Q: What is the target, and where is its site?

A: It is the protein PhnB. The site spans several strands, nearby loops and a helical stretch, and is rich in methionine.

Q: The target sequence is MKRIDAYLFFENECREAMTFYQQCLGGDLSLMPMGESAVADQMPADKKDLIMHSSLINGGVILHGADNCMGNTLVKGKTMALSLNCSSDEELHDIYNKLSAGGTATHTPRVEFWGDTFGMLTDKFGVDWMLSYRPQE

The starting nanobody is QVQLVESGGGLVQAGGSLRLSCAASRSIIGLYSTGWYRQAPGKQRELVADIDIVDDTDYADSVKGRFTIARDNAKNTAYLQMNSLKPEDTAVYYCNARLHSLYREDLWGQGTQVTVSS

Co-folded model of the target and the binder:
């Protein structure tokens, strides 16, 4: 066993969403459109710009995304969230403000009874996030 | 379409070294795991070494401590450094790149021969 990665599916917004996450989180974004893949000749022209696979990598942050070309309707449940452990209070507030833009601030960042600064949000693509910072005291 | 081209094979005496190269036609860093497989005559193709998108490596037990896989991102090239070569390392070596998505995509090079003489 090596690791678990987060893998996000979008109807057709993967490029926009993953670009947004790079702007919020930093790191290296790589995208593989259908039209540049081994299946390019099998894809209709209107689907060649959809994203077959993508990765955003920033140290311990590994996030993948793809567009849904499997014919299934995507259904968002309530049982998953991405938990981001921030390295400072300033980083948490900066990333929270960026990620929550166009979305919903479901729990504004504050110091909780267990000592961490903690916040929750749903971003404009419908992804749920928890942000936490544990002071080194 | 991404294409892989191997180079660096050849004839070497036992105890010698070779470095194999796998050049990709575009950047695959962050998208594909890259690996080396080998196939000796009459045998199945076997994994030799693998490096994933975050540089985690795996090696076959038979090559641990002798072979090292690495990448040069600027050149879109993966390397297999093979030291302390043995006659049993004689095989055709293939570069592989694997995309871990719903659309499984395995890319293979044409292979390069490595021959280790006694």
């Amino acid at each position: 066993m090596k690791r678990i990665d987060a893998y996000l599916f979008f109807e057709n917004e993967c490029r926009e969403a993953m670009t947004f996450y790079q702007q919020c989180l930093g790191g290296d974004l790589s995208l593989m459109p259908m039209g540049e893949s081994a299946v390019a000749d099998q894809m209709p022209a209107d689907k060649k710009d959809l994203i077959m696979h993508s990765s955003l990598i920033n140290g311990g942050v590994i996030l993948h995304g793809a567009d849904n070309c499997m014919g299934n309707t995507l259904v968002k449940g309530k049982t998953m969230a991405l938990s981001l452990n921030c390295s400072s209070d300033e980083e948490l507030h900066d990333i929270y403000n960026k990620l929550s833009a166009g979305g919903t601030a479901t729990h504004t960042p504050r110091v909780e009874f267990w000592g961490d600064t903690f916040g929750m949000l749903t971003d404009k693509f419908g992804v749920d996030w928890m942000l936490s910072y544990r002071p080194q005291e | 379409q991404v294409q892989l081209v191997e180079s660096g094979g050849g004839l070497v005496q036992a105890g010698g070294s070779l470095r194999l190269s796998c050049a990709a036609s575009r950047s695959i860093i962050g998208l594909y795991s890259t690996g080396w497989y080998r196939q000796a005559p009459g045998k199945q193709r076997e994994l030799v070494a693998d490096i994933d998108i975050v540089d985690d490596t795996d090696y076959a037990d038979s090559v641990k401590g002798r072979f090292t896989i690495a990448r040069d991102n600027a050149k879109n090239t993966a390397y297999l450094q093979m030291n302390s070569l043995k006659p049993e390392d004689t095989a055709v070596y293939y570069c592989n790149a694997r995309l871990h998505s719903l659309y499984r995509e395995d890319l293979w090079g044409q292979g390069t021969q490595v021959t280790v003489s006694s």

How are its variants judged?

A: Structures and changes in binding both come from computation, with nothing measured. Each variant is compared with the parent, the best design so far. Substituted residues always belong to the binder, and numbering is sequential along each chain.

Q: What about phenylalanine in place of both Leu31 in CDR1 and Tyr103 in CDR3? The leucine rests on target Ser30, Leu31, Met32 and Ser54, the tyrosine on target Met34 and Met52.

A: The modelled interaction gets weaker. No reliable binding arrangement emerges, so contacts cannot explain the loss.

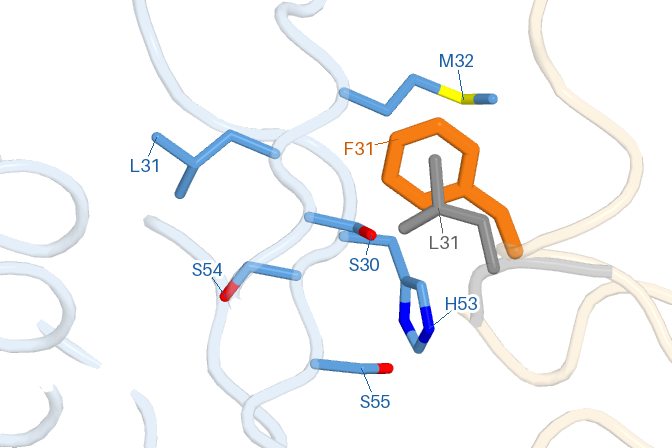
Phenylalanine in place of Leu31, near target Ser30, Leu31 and Met32, with the old side chain gray, the new orange and the target blue. The close-ups each come from a single predicted structure, whose polar contacts are dashed; only those that persist from model to model count as bonds in the text.

Q: And serine in place of Gly30, glutamine in place of Leu102 and phenylalanine in place of Tyr103? Gly30's backbone bonds to target Ser55, Leu102 lies against target Phe9 and Met70, and Tyr103 against target Met34 and Met52.

A: The modelled interface improves, and this becomes the parent. The serine hydrogen-bonds to target Ser30. Glutamine keeps the packing and bonds to target Asp67's backbone, while phenylalanine adds target Cys69 and Met70. Hydrogen bonds and nonpolar packing may both contribute.

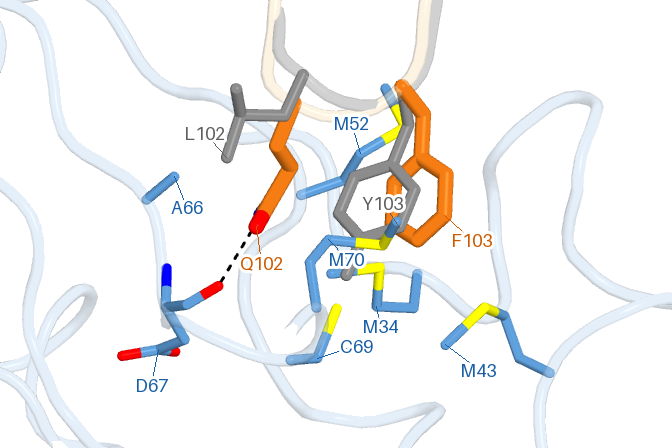
Glutamine in place of Leu102 and phenylalanine in place of Tyr103, near target Met52, Asp67 and Met70.

Q: What about isoleucine in place of Leu99 and arginine in place of Ser101? Both CDR3 residues contact target His53, and the leucine also meets target Met52.

A: The modelled interaction gets much weaker. Isoleucine loses target Met52, and arginine reaches target Tyr7, perhaps bringing too much bulk or charge.

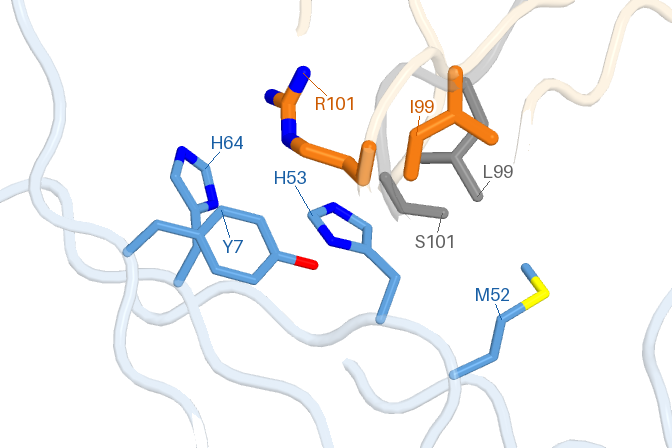
Arginine in place of Ser101 and isoleucine in place of Leu99, near target Tyr7 and His53.

Q: And tyrosine in place of Arg26, which bonds to target Glu36's backbone, with histidine in place of Leu31, which covers target Ser30 to Met32 and His53 to Ser55?

A: Here the modelled interface deteriorates. Tyrosine only grazes target Glu36, histidine keeps just target Ser30, and binder Ser30 and Glu105 lose hydrogen bonds. A polar ring probably replaces leucine's broad packing poorly.

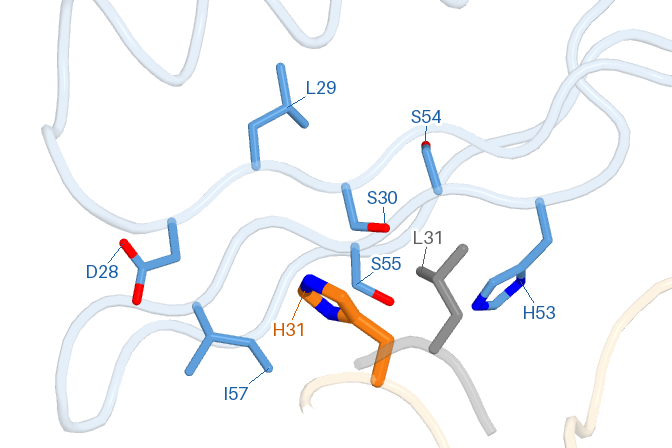
Histidine in place of Leu31, near target Ser30 and Ser55.

Q: What about aspartate in place of Ser30, arginine in place of Gln102 and leucine in place of Phe103? These contact, respectively, target Ser30; Phe9, Asp67 and Met70; and Met34, Met52, Cys69 and Met70.

A: The result is a weaker modelled interaction. Aspartate keeps its hydrogen bond, but arginine loses the one to target Asp67. Leucine trades target Met34 and Cys69 for Val39. Either loss could matter.

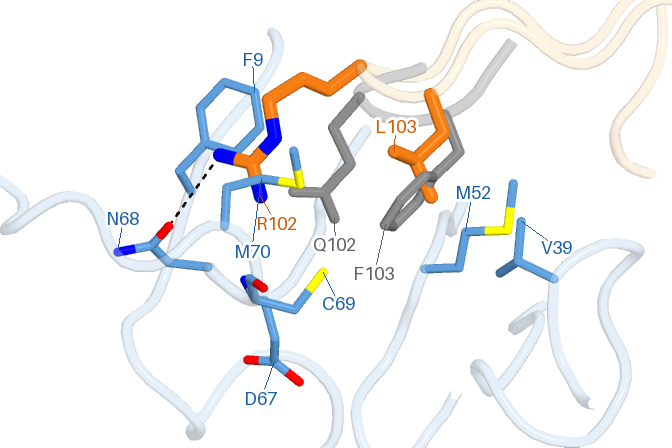
Arginine in place of Gln102 and leucine in place of Phe103, near target Phe9, Asp67 and Met70.

Q: And histidine in place of Arg26, beside target Glu36, with serine in place of Leu99, on target Met52 and His53?

A: The modelled interface holds about level, and the parent stays. Histidine hydrogen-bonds to target Glu36. Serine makes little contact, but binder Ser101 picks up target Met52 and binder Val2 bonds to target Glu36's backbone, possibly compensating.

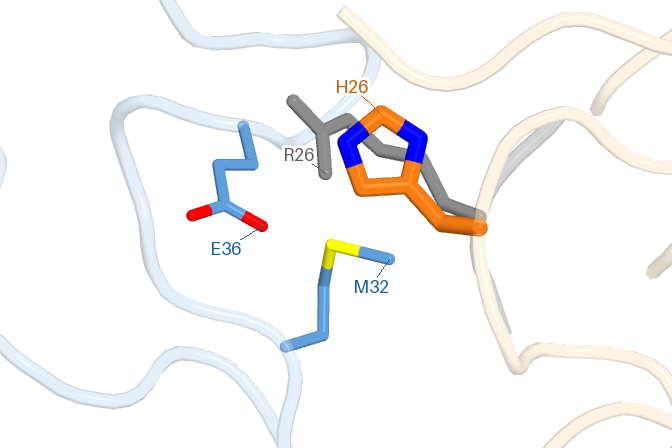
Histidine in place of Arg26, near target Met32 and Glu36.

Q: What about glutamine in place of CDR2's Asp56, against target Lys2, and threonine in place of Glu105, which bonds to target Ala38's backbone and lies on target Met52?

A: The modelled interaction weakens, despite a glutamine hydrogen bond to target Arg3 and a salt bridge from binder Asp50 to target Lys2. Threonine may be too short, only skimming target Ala38, Val39 and Met52.

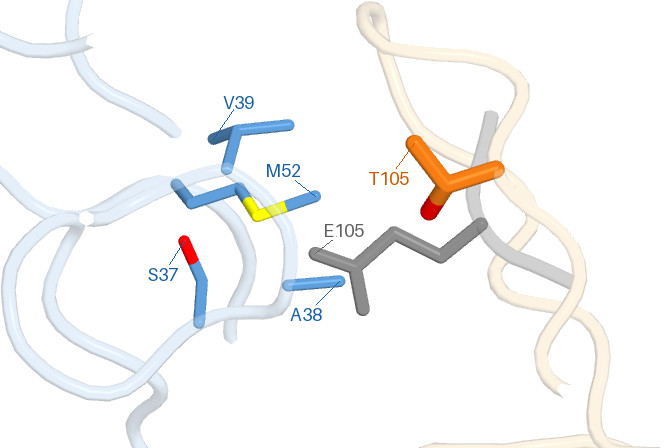
Threonine in place of Glu105, near target Ala38, Val39 and Met52.

Q: And asparagine in place of Asp56, on target Lys2, with leucine in place of Phe103, among target Met34, Met52, Cys69 and Met70?

A: This modelled interface deteriorates. Asparagine leaves target Lys2, and leucine again gives up target Met34 and Cys69 for Val39. An aromatic ring may fill this sulfur-rich patch better.

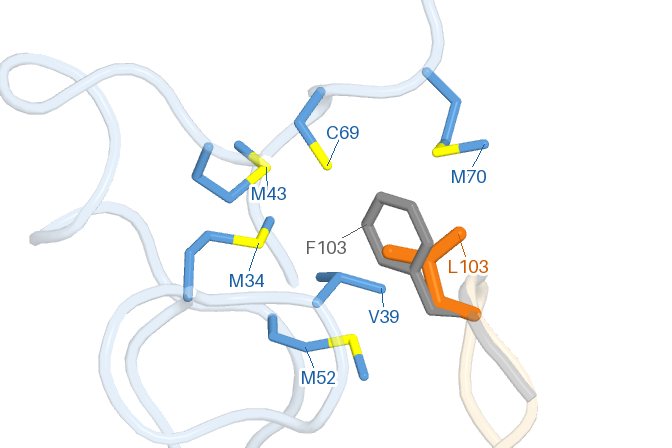
Leucine in place of Phe103, near target Met34, Val39 and Met52.

Q: What about methionine in place of Arg26, histidine in place of Tyr32 and arginine in place of Ser101? Arg26 bonds to target Glu36, Tyr32 brushes target Met32 and Met52, and Ser101 meets target His53.

A: The modelled interaction gets weaker. Methionine loses the hydrogen bond, histidine settles on target Met32, and arginine adds target Tyr7. Binder Phe103 loses target Met70, possibly because arginine shifts the loop.

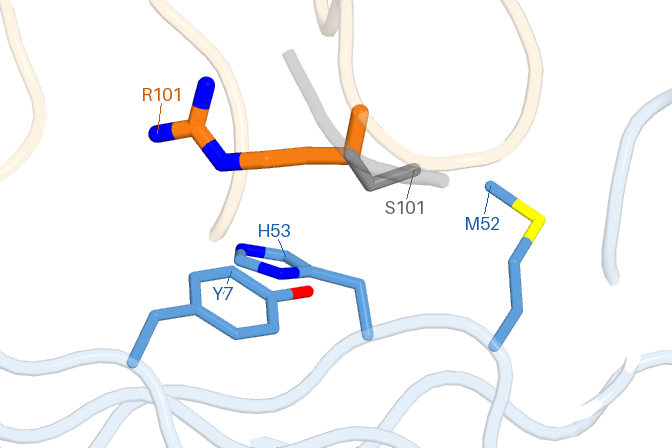
Arginine in place of Ser101, near target Tyr7 and His53.

Q: And lysine in place of Tyr32, lightly touching target Met32 and Met52, with asparagine in place of Asp52, salt-bridged to target Arg3?

A: The modelled interface deteriorates sharply, and the binder's placement becomes uncertain. Neutral asparagine cannot form that salt bridge, and lysine puts charge beside methionines; either might be responsible.

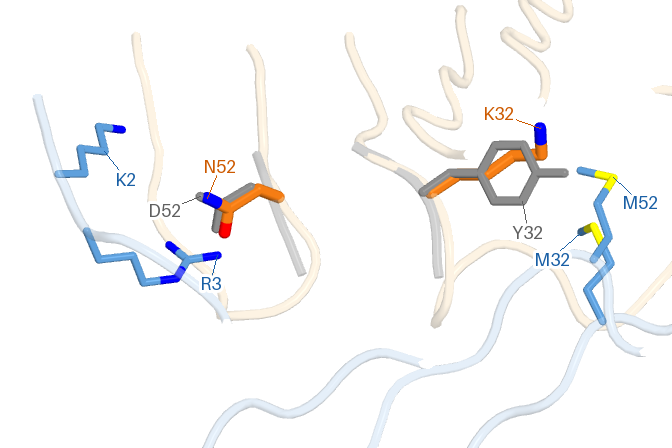
Asparagine in place of Asp52 and lysine in place of Tyr32, near target Arg3 and Met32.

Q: What about aspartate in place of Leu31, isoleucine in place of Val54 and isoleucine in place of Leu99? Their target partners are, respectively, the strands around Met32 and Ser54; Arg3, Ile57 and Ile62; and Met52 and His53.

A: A weaker modelled interaction follows. Binder Ile54 keeps its partners, but Ile99 loses target Met52. Aspartate takes over binder Ser30's bond to target Ser30 while shedding most of leucine's packing, probably a poor exchange.

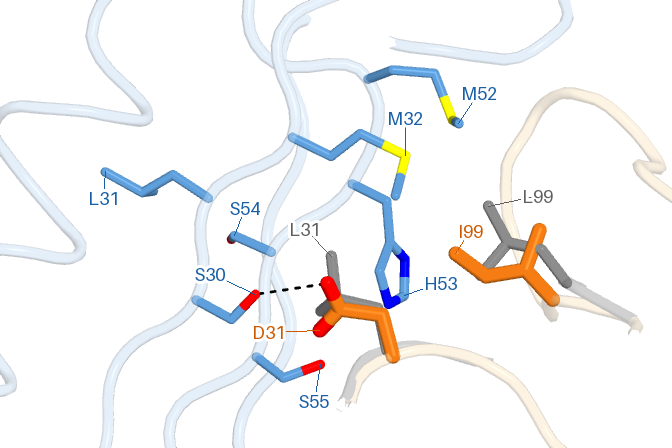
Aspartate in place of Leu31 and isoleucine in place of Leu99, near target Ser30, Met32 and His53.

Q: And tryptophan in place of Ser30, glutamate in place of Asp50 and leucine in place of Ser101? The first bonds to target Ser30, the second grazes target Lys2, and the third contacts target His53.

A: The modelled interaction gets far weaker, with no dependable docking geometry. All three side chains grow, so crowding is plausible but unconfirmed.

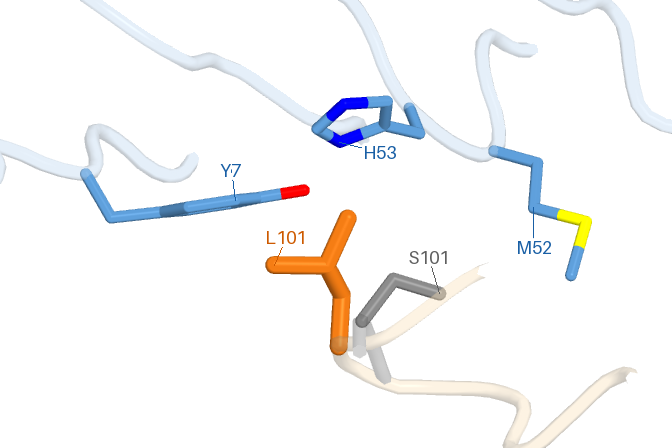
Leucine in place of Ser101, near target Tyr7, Met52 and His53.

Q: What about phenylalanine in place of Leu31, glycine in place of Tyr32 and isoleucine in place of Val54? Leu31 spans the two target strands, Tyr32 skims target Met32 and Met52, and Val54 meets target Arg3, Ile57 and Ile62.

A: The modelled interface deteriorates greatly. Phenylalanine gains a backbone bond to target His53 but loses target Ser54 and Ser55, and binder Ser30's hydrogen bond disappears. Isoleucine keeps its contacts. Glycine makes no lasting contact and may loosen CDR1.

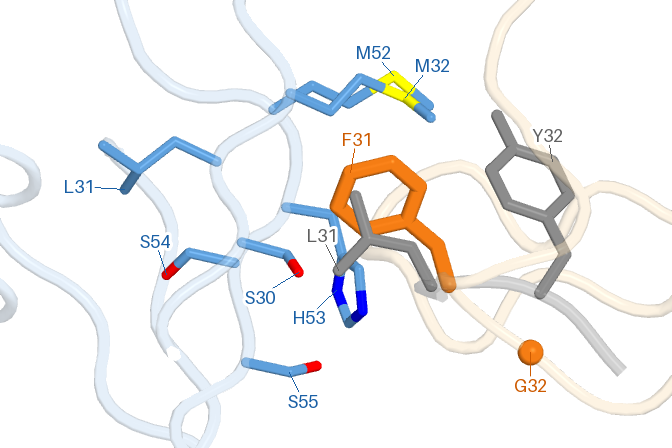
Phenylalanine in place of Leu31 and glycine in place of Tyr32, near target Met32 and His53.

Q: And asparagine in place of Asp58, salt-bridged to target Lys2, with leucine in place of Glu105, against target Ala38 and Met52?

A: The modelled interaction gets stronger, giving a new parent. The salt bridge and glutamate's hydrogen bond both go, but leucine lies on target Val39 and Met52, and binder Val2 and Ser101 gain target Ser37 and Tyr7, respectively. This nonpolar patch probably prefers an uncharged partner.

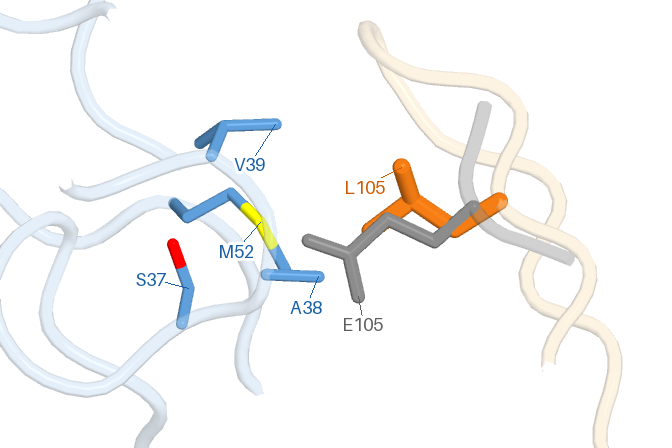
Leucine in place of Glu105, near target Ala38, Val39 and Met52.

Q: What about valine in place of Ile28, threonine in place of Ser33 and serine in place of His100? Ile28 brushes target Met32, and the others have no consistent contact.

A: The modelled interface improves, and all three carry forward. Their contacts stay essentially the same and do not explain the gain.

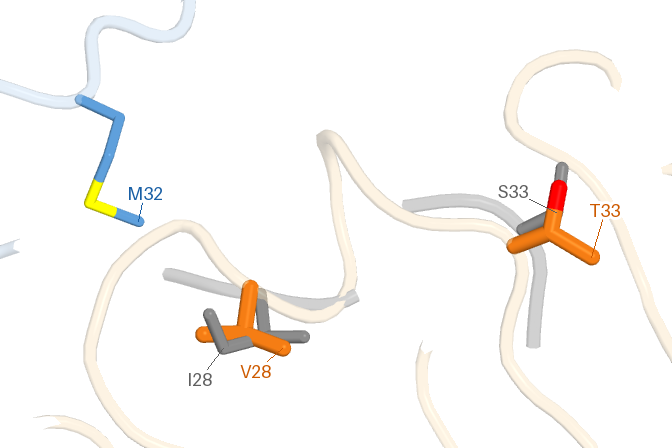
Valine in place of Ile28 and threonine in place of Ser33, with target Met32.

Q: And valine in place of Ile53, tyrosine in place of Phe103 and tyrosine in place of Leu107? Ile53 contacts target Ile57, Phe103 now meets target Met34, Val39 and Met52, and Leu107 grazes target Ala38.

A: The modelled interaction is much weaker. Valine keeps its partner and Tyr107 rests on target Ala38, but Tyr103 loses target Met34. Binder Gln102 loses backbone bonds to target Met52 and Cys69, so the hydroxyl at 103 may displace the loop.

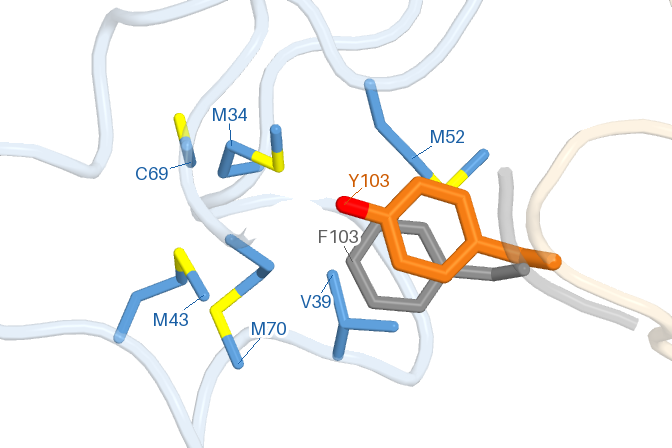
Tyrosine in place of Phe103, near target Met34, Val39 and Met52.

Q: What about glutamate in place of Asp56, leucine in place of Ser101 and lysine in place of Leu105? Asp56 now skims target Lys2 and Arg3, Ser101 meets target Tyr7, and Leu105 lies on target Ala38 and Met52.

A: The modelled interface deteriorates markedly. Glutamate stays peripheral, leucine loses target Tyr7, and lysine leaves target Met52. Binder Ser27 and Gln102 each lose a hydrogen bond. Bulk at 101 and charge at 105 are plausible causes.

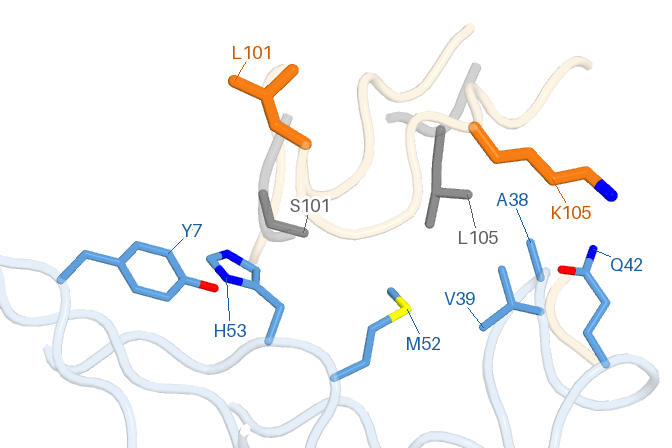
Lysine in place of Leu105 and leucine in place of Ser101, near target Tyr7, Ala38 and Met52.

Q: Which design is best overall?

A: The last parent, with a confidently predicted interface and a far stronger modelled interaction than the start. It carries Val28, Ser30, Thr33, Asn58, Ser100, Gln102, Phe103 and Leu105.

Its sequence is QVQLVESGGGLVQAGGSLRLSCAASRSVISLYTTGWYRQAPGKQRELVADIDIVDDTNYADSVKGRFTIARDNAKNTAYLQMNSLKPEDTAVYYCNARLSSQFRLDLWGQGTQVTVSS

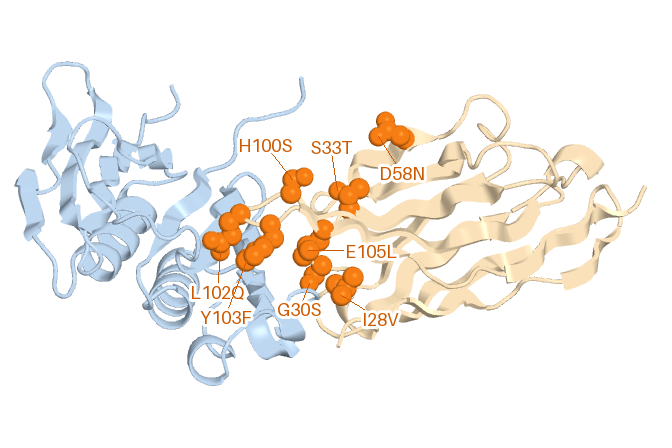
The final complex, with the target pale blue, the binder pale orange and side chains that differ from the start as orange spheres.

Q: What does this target want from a binder?

A: The predictions favor nonpolar packing edged by hydrogen bonds. Binder Leu31 spans two strands, Phe103 and Leu105 gather around target Met52, and Ile53 and Val54 cover target Ile57 and Ile62. Binder Ser30 and Gln102 supply neutral hydrogen bonds, Asp52 pairs with target Arg3, and Ser101 stays small.

They disfavor rings or charge at binder position 31, bulk at 101, leucine or tyrosine at 103, lysine or threonine at 105, and losing the acid at 52. Because the substitutions come in groups, each preference remains an inference.